Nanobody substitutions against a nucleotidyltransferase domain-containing protein

The target is a nucleotidyltransferase domain-containing protein from Candidatus Nanohalobium constans.

Target sequence: MSELPHRKAFEQFAEQAQKELGDSLDKLFLYGSVACDQQTEQSDVDILAVVEVTDQKEKLRDIAFEIGIQYGISFSPIVKTEKEYEEMKNTVYGREVRSTGELYV

Starting nanobody, numbered sequentially along the chain: EVQLQASGGGLVQPGGSLRLSCAASGIRLFLLILSWYRQAPGKQREVVATIKVGGSTNYQDSVEGRFTISRDMAKNTVYLQMNSLKPEDTAVYFCNARKVSRSDVDYWGQGTQVTVSS

In silico complex, binder last:
């Protein structure tokens, strides 16, 4: 099986996000095709991140963009506050992320 | 649901070896500090080995040189290799996973008994 860069890119994102956000990063999920090992070259790295404060959303999106350029792939980061996550976690989307994704934080 | 499952304990003679395993489900171990603890009868639970996210390790003085903590991210499992076992190593061993920045968020496995006797 060829080694596509998506999972390695995600791991670099996860390490950087934890380093820069620390306690502000409450949850980090990898989901979608990469989490199921079904990615193609055109697949995005799908992420749901939960942060304590709104200011951290842009920081995470910037990290994802920069690493995406480095690996030649796209990230699709969805970033929510803790309150927003509590409101959406039991929607169809939230349940799918929790049931099919991989939790890292 | 996050679960840690420790296994690999048993009865062994002094000088023997055992390898403990702790498999995780519900969370990837990649960003967690991983430790093995032990609790002997009538004593408090104590940490024996820790591996940090970056891979650096720390050991209790009494086990250093004899025990080795390691991890396998593909199997989402942390190990404790125990060599040159002594009767004083007899205890229930527990694995622990902890977030780097949130010290009050711990996950604990059920224990596995290690008994070292002739």
């Amino acid at each position: 099986m060829s080694e596509l860069p998506h999972r390695k890119a995600f791991e670099q994102f996860a390490e950087q996000a934890q380093k820069e956000l620390g306690d502000s990063l409450d949850k980090l999920f990898l989901y979608g095709s990469v989490a199921c090992d079904q990615q193609t070259e055109q697949s995005d790295v799908d992420i749901l991140a939960v942060v304590e404060v709104t200011d951290q959303k842009e920081k995470l999106r910037d990290i994802a963009f920069e690493i995406g350029i480095q690996y030649g792939i796209s990230f699709s980061p969805i970033v929510k506050t803790e309150k927003e996550y509590e409101e959406m976690k039991n929607t169809v989307y939230g349940r799918e992320v929790r049931s099919t994704g991989e939790l890292y934080v | 649901e996050v679960q840690l499952q420790a296994s690999g304990g048993g009865l062994v003679q002094p000088g023997g070896s055992l390898r403990l395993s702790c498999a995780a489900s519900g969370i990837r171990l990649f960003l967690l500090i991983l430790s093995w603890y032990r609790q002997a009868p009538g004593k408090q639970r104590e940490v024996v080995a820790t591996i940090k996210v970056g891979g650096s390790t720390n050991y209790q003085d009494s086990v250093e040189g004899r025990f080795t903590i390691s991890r396998d991210m593909a199997k989402n499992t942390v190990y404790l290799q125990m060599n040159s076992l002594k009767p004083e190593d007899t205890a229930v061993y527990f694995c622990n996973a902890r977030k780097v920045s949130r010290s009050d968020v711990d996950y604990w496995g059920q224990g596995t008994q290690v008994t070292v006797s002739s």

All structures and outcomes here are computed predictions, and no binding has been measured.

Mutant 1. The starting nanobody is the first parent, and its CDR1 receives I to E at position 27 and L to I at position 31. I27 rests on target L103, and L31 on target A14, E15, Q18 and Y104. The mutant ranks far worse, with no reliable placement on the target. A charge beside a leucine could be costly, as could a beta-branched side chain against the helix, but their effects cannot be separated.

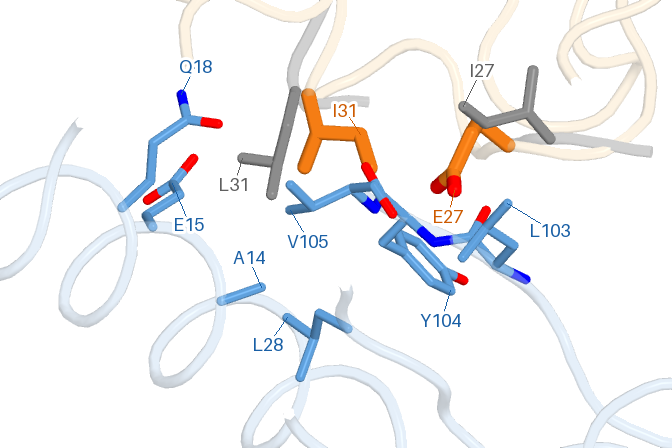
I to E at 27 and L to I at 31, overlaid on the parent's pose, with old side chains gray, new ones orange and target residues, including A14, Q18 and L103, blue. Each close-up shows one of several predicted models, with close polar atoms joined by dashes; the description keeps to bonds found in a majority of the models.

Mutant 2. The substitution is L to Y at position 32, a CDR1 residue with no consistent target contact. The calculation strongly disfavors it and finds no convincing complex. No lost contact accounts for this, though the larger ring may disturb the shape of the loop.

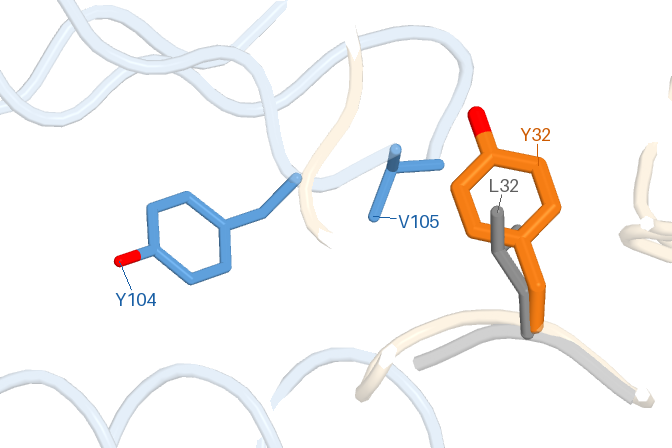
L to Y at 32, overlaid on the parent's pose, with target Y104 and V105.

Mutant 3. CDR1 takes R to W at position 28 and F to N at position 30. R28 lies against target E102 and Y104 and hydrogen-bonds to target L103, backbone to backbone, while F30 covers target E11, E15 and Y104. The pair ranks far worse, and its binding mode is uncertain. Losing a positive charge near E102 or a nonpolar surface against the helix could each be responsible.

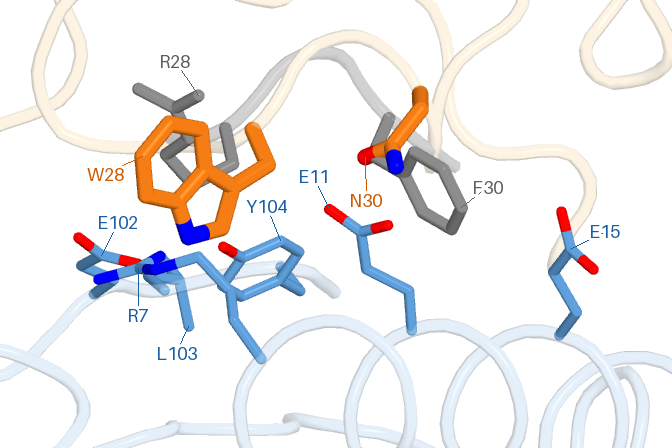
R to W at 28 and F to N at 30, overlaid on the parent's pose, with target E11, E15, E102 and Y104.

Mutant 4. In CDR3, the substitution is S to K at position 103, where the serine makes no lasting contact with the target. This mutant is favored by the calculation and becomes the parent. K103 forms a salt bridge with target E52, R28 adds packing against target L103, and S101 leaves target G22. The likely benefit is a long, positive side chain within reach of an acidic surface.

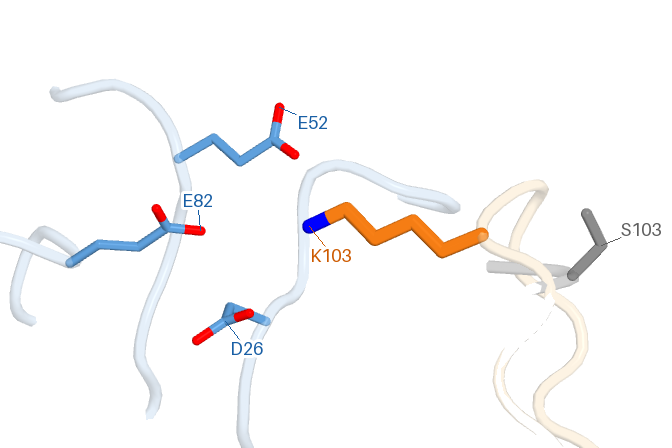
S to K at 103, with target D26, E52 and E82.

Mutant 5. The substitution is L to M at position 31. In the parent, L31 touches target A14, E15, Q18 and Y104, and its backbone hydrogen-bonds to Q18. Methionine ranks worse and is not kept. It reaches target V105 but gives up E15 and the hydrogen bond, suggesting that leucine's shape seats the loop better against the helix.

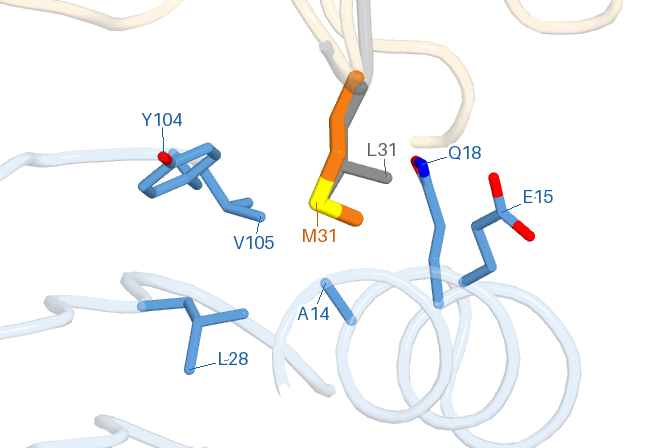
L to M at 31, with target A14, E15, Q18 and V105.

Mutant 6. This mutant has R to Y at position 28. The arginine runs along target strand residues E102, L103 and Y104, with its backbone bonded to that of L103. The calculation strongly disfavors the substitution and cannot place the nanobody with confidence. A rigid, neutral ring may be a poor replacement for a flexible, positive side chain beside E102.

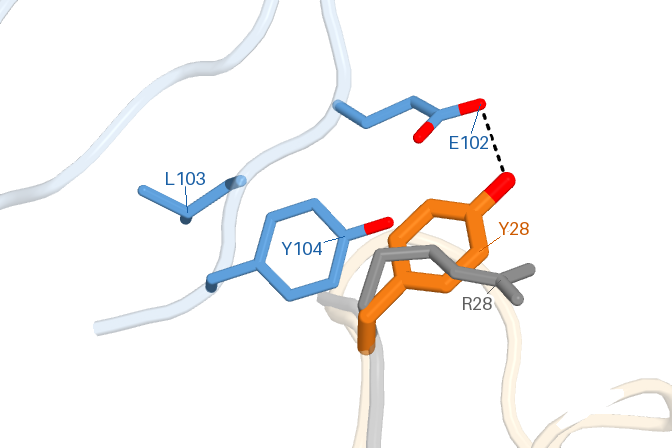
R to Y at 28, with target E102, L103 and Y104.

Mutant 7. L to I at position 31 is combined with K to R at position 103. L31 contacts target A14, E15, Q18 and Y104, with a backbone hydrogen bond to Q18, and K103 pairs with target E52. The combination ranks far worse, so the parent stays. I31 keeps the packing and adds target V105 but lacks the hydrogen bond, while R103 finds no stable partner. Either loss could outweigh the gains elsewhere, where F30 meets target A14 and K99 bonds to the backbone of target D26.

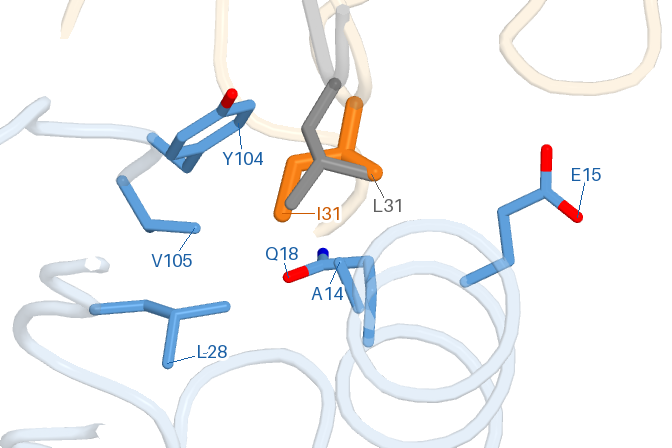
L to I at 31, with target A14, E15, Q18, Y104 and V105.

Mutant 8. The substitutions are F to L at position 30 and, in CDR3, K to R at position 99. F30 sits on target E11, E15 and Y104, and K99 on target V105. The mutant ranks better, and both substitutions are carried forward. L30 keeps the same partners, while R99 retains V105 and hydrogen-bonds to the backbone of target L25 and D26. I27 also gains target Y104, and L31 gains target V105. Arginine's branched donor group plausibly suits the exposed backbone carbonyls, although the leucine may share the credit.

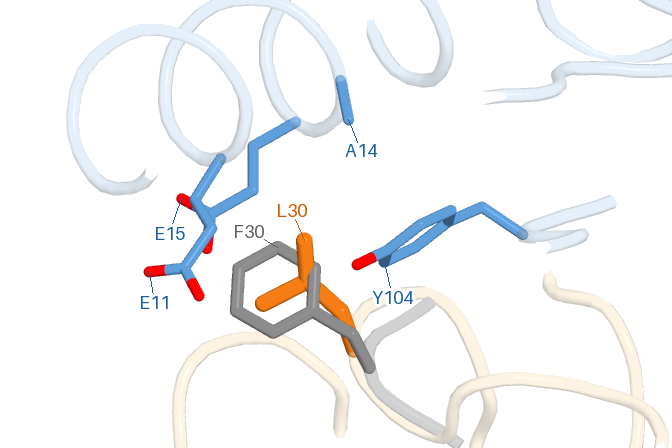
F to L at 30, with target E11, A14, E15 and Y104.

Mutant 9. CDR1 receives G to S at position 26 and I to L at position 27. G26 only grazes target L103, and I27 lies against target L103 and Y104. The calculation disfavors this pair, and neither is retained. Both new residues touch what the old ones did, so the contacts offer no explanation. The loop may depend on glycine's backbone freedom.

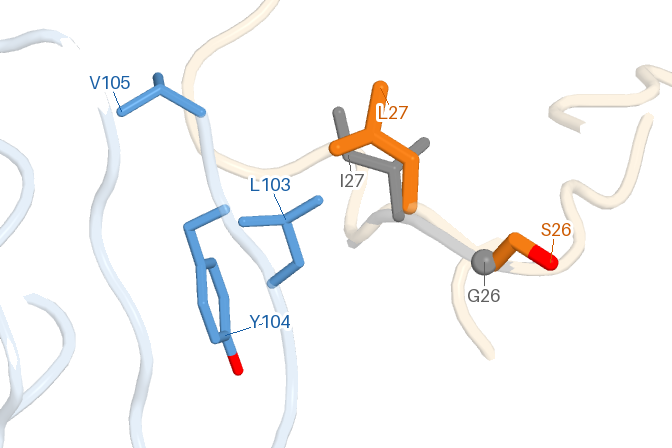
G to S at 26 and I to L at 27, with target L103, Y104 and V105.

Mutant 10. The substitution is R to K at position 102 in CDR3. R102 engages target D23 through packing, a salt bridge and a backbone hydrogen bond. The ranking is essentially unchanged, and the parent keeps its arginine. K102 preserves the packing and hydrogen bond without the salt bridge, so that particular ion pair appears dispensable.

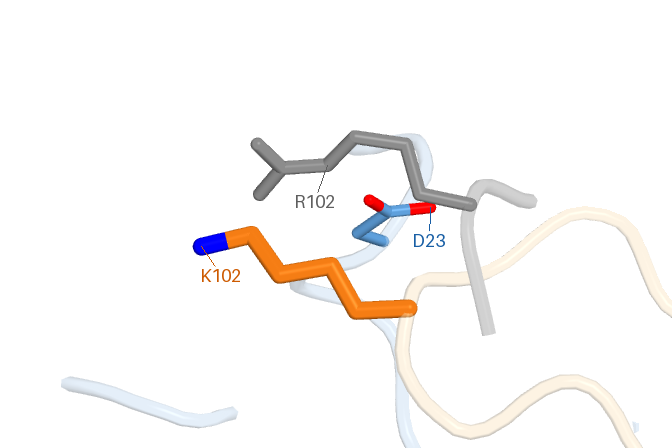
R to K at 102, with target D23.

Mutant 11. This mutant carries I to F at position 27, where the isoleucine contacts target L103 and Y104. It ranks better and takes over as the parent. F27 lies against target V105 instead, and L32 joins it there, while L31 releases target Y104 and V105. In CDR3, R102 gains packing on target D26 and a hydrogen bond to the backbone of target D23. The larger ring seems to reorganize the nonpolar packing around the target's last residue.

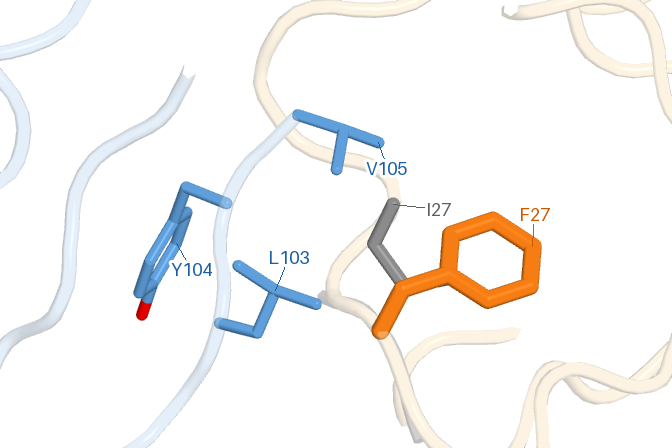
I to F at 27, with target L103, Y104 and V105.

Mutant 12. L to F at position 30 is paired with V to I at position 53 in CDR2. L30 touches target E11, E15 and Y104, and V53 just brushes target E15 and Q18. The mutant ranks worse and is dropped. F30 trades E15 for target A14, and I53 has no regular contact. F27 gains target L103 and R99 bonds to the backbone of target D26, but R28 loses its packing on L103 and L31 its hydrogen bond to Q18. Extra bulk at either position may shift CDR1 along the helix.

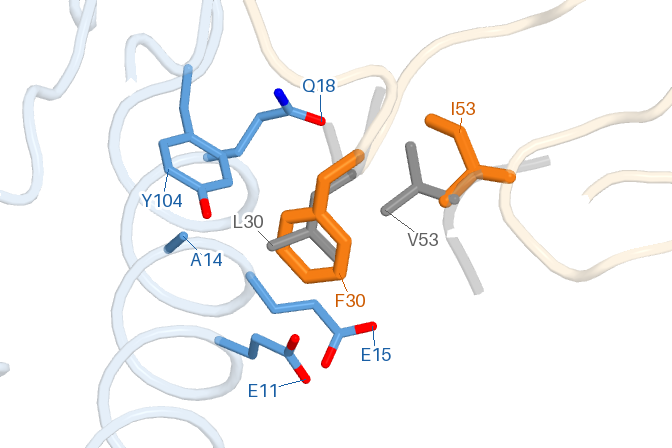
L to F at 30 and V to I at 53, with target E11, A14, E15, Q18 and Y104.

Mutant 13. CDR3 takes S to G at position 101 and Y to F at position 107. S101 hydrogen-bonds to target D23, and Y107 makes marginal contact with target V105. The calculation rates this about level with the parent, which is retained. G101 and F107 only skim those same residues. R102 loses its packing on target D26 and its bond to the D23 backbone, while R99 gains a bond to the D26 backbone. Neither hydroxyl appears essential.

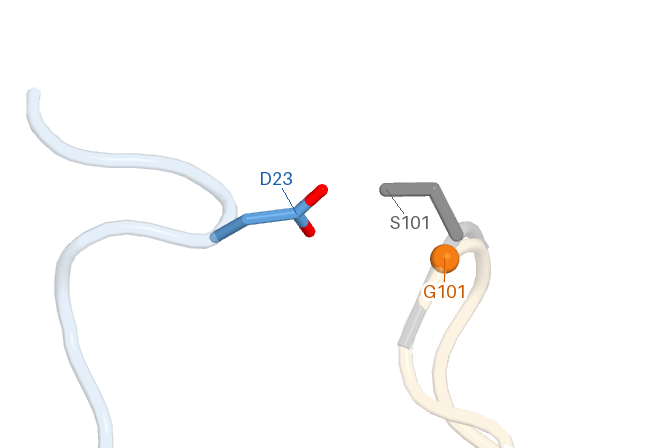
S to G at 101, with target D23.

Mutant 14. R to Y at position 28 is made again, now in the parent carrying F27, L30 and R99. R28 still lies along target E102, L103 and Y104, with a backbone bond to L103. The mutant ranks far worse. Y28 keeps all of these contacts, and binder D104 no longer sits close to the like-charged target D26, so the contacts do not explain the drop. Loss of positive charge near an acidic surface would fit every replacement tried at this position.

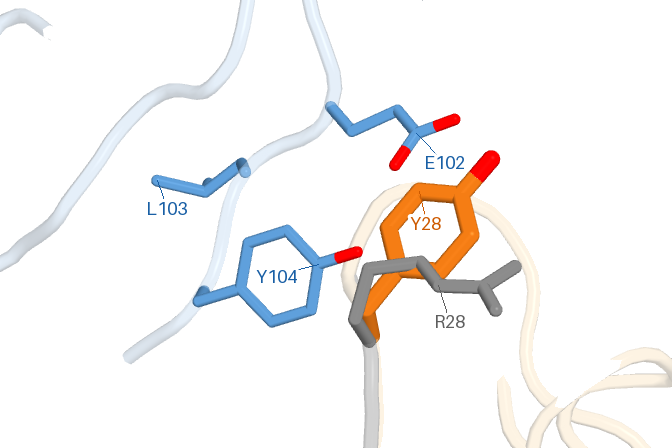
R to Y at 28, with target E102, L103 and Y104.

Mutant 15. The substitutions are L to S at position 31 and R to M at position 102. L31 rests on target A14, E15 and Q18, with its backbone bonded to Q18. R102 lies against target D23 and D26, bonding to the backbone of the first and forming a salt bridge with the second. The pair is strongly disfavored by the calculation, which yields no dependable pose. Serine removes nonpolar bulk and methionine removes a charge, and either could be the cause.

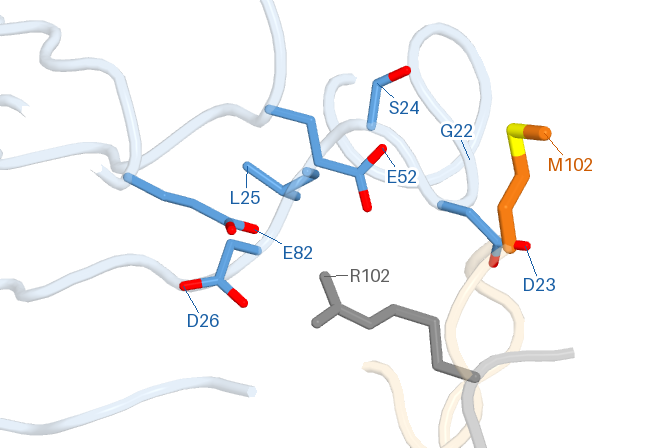
R to M at 102, overlaid on the parent's pose, with target D23, D26, E52 and E82.

Mutant 16. The substitution is R to V at position 99. The arginine hydrogen-bonds to the backbone of target G22 and L25 and leans on target V105. Valine ranks far worse, leaving the nanobody without a well-defined position. Its short, neutral side chain has no hydrogen-bond donor, which probably deprives CDR3 of an anchor on the target loop.

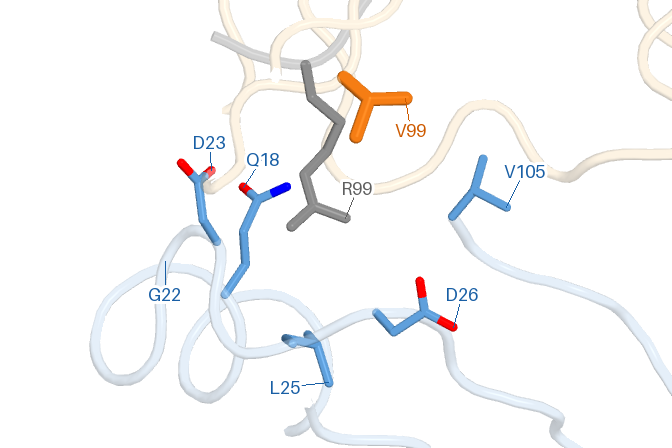
R to V at 99, overlaid on the parent's pose, with target G22, L25, D26 and V105.

Mutant 17. L to F at position 32 comes with Y to F at position 107. L32 is in contact with target V105, which Y107 only grazes. The calculation strongly disfavors the mutant. Neither phenylalanine holds a target contact, and the binder's own V105 also leaves target V105. R102 loses its packing on target D26, while L31 regains target Y104. Position 32 is the likelier cause, since F107 is tolerated in mutant 13 and a ring at 32 also fares poorly in mutant 2.

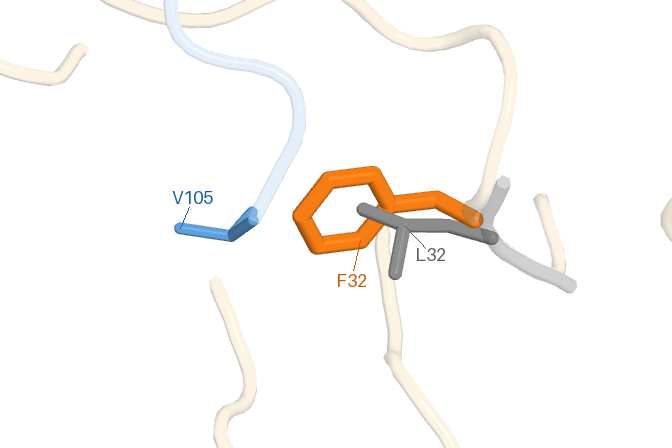
L to F at 32, with target V105.

Mutant 18. R to K at position 102 is repeated in the current parent, where R102 packs against target D23 and D26, bonds to the D23 backbone and forms a salt bridge with D26. The two rank about the same, and arginine stays. K102 keeps only the salt bridge, S101 loses its bond to D23, and binder D104 is no longer close to D26. As in mutant 10, positive charge seems to matter more than the exact contacts.

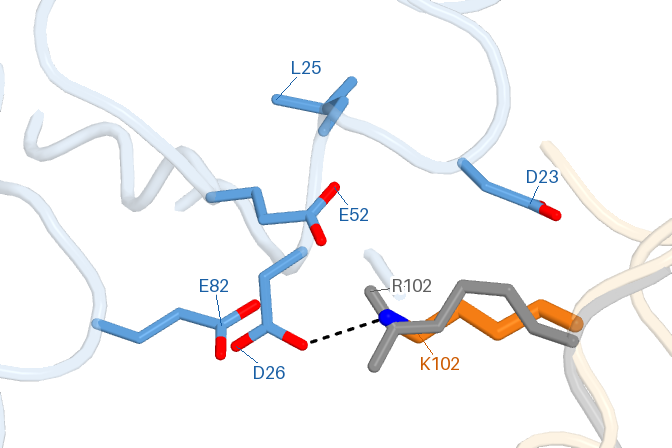
R to K at 102, with target D23, D26, E52 and E82.

The best design overall is mutant 11, which ranks far better than the start and has a confidently predicted interface. It carries I to F at position 27, F to L at position 30, K to R at position 99 and S to K at position 103.

Final sequence: EVQLQASGGGLVQPGGSLRLSCAASGFRLLLLILSWYRQAPGKQREVVATIKVGGSTNYQDSVEGRFTISRDMAKNTVYLQMNSLKPEDTAVYFCNARRVSRKDVDYWGQGTQVTVSS

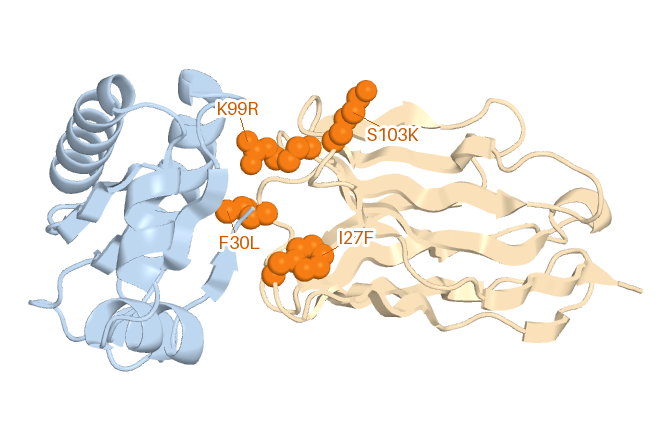
The final complex, with the target pale blue, the nanobody pale orange and the side chains that differ from the start as orange spheres.

Against this target, the predictions favor a largely nonpolar CDR1 spanning the helix from E11 to Q18 and the end of the chain from E102 to V105. Binder position 27 does best with phenylalanine and position 32 with leucine, both against target V105. Position 31 prefers leucine on the helix, with its backbone bonded to target Q18. Leucine also serves at 30, although it is never tested alone. Position 28 calls for arginine beside target E102, with its backbone paired to target L103.

In CDR3, the predictions favor long, positive side chains facing the target's acidic surface. Arginine at 99 reaches the backbone of target G22 and L25, and either arginine or lysine suits 102, near target D23 and D26. Lysine at 103 is favored over serine, though its salt bridge to target E52 is not among the final design's contacts. The hydroxyls at 101 and 107 appear optional.

The predictions argue against aromatic rings at 28 and 32, methionine at 31, and a short nonpolar residue at 99. Glutamate at 27, asparagine at 30, isoleucine or serine at 31, methionine at 102 and arginine at 103 also deserve caution, though each appears only alongside another substitution.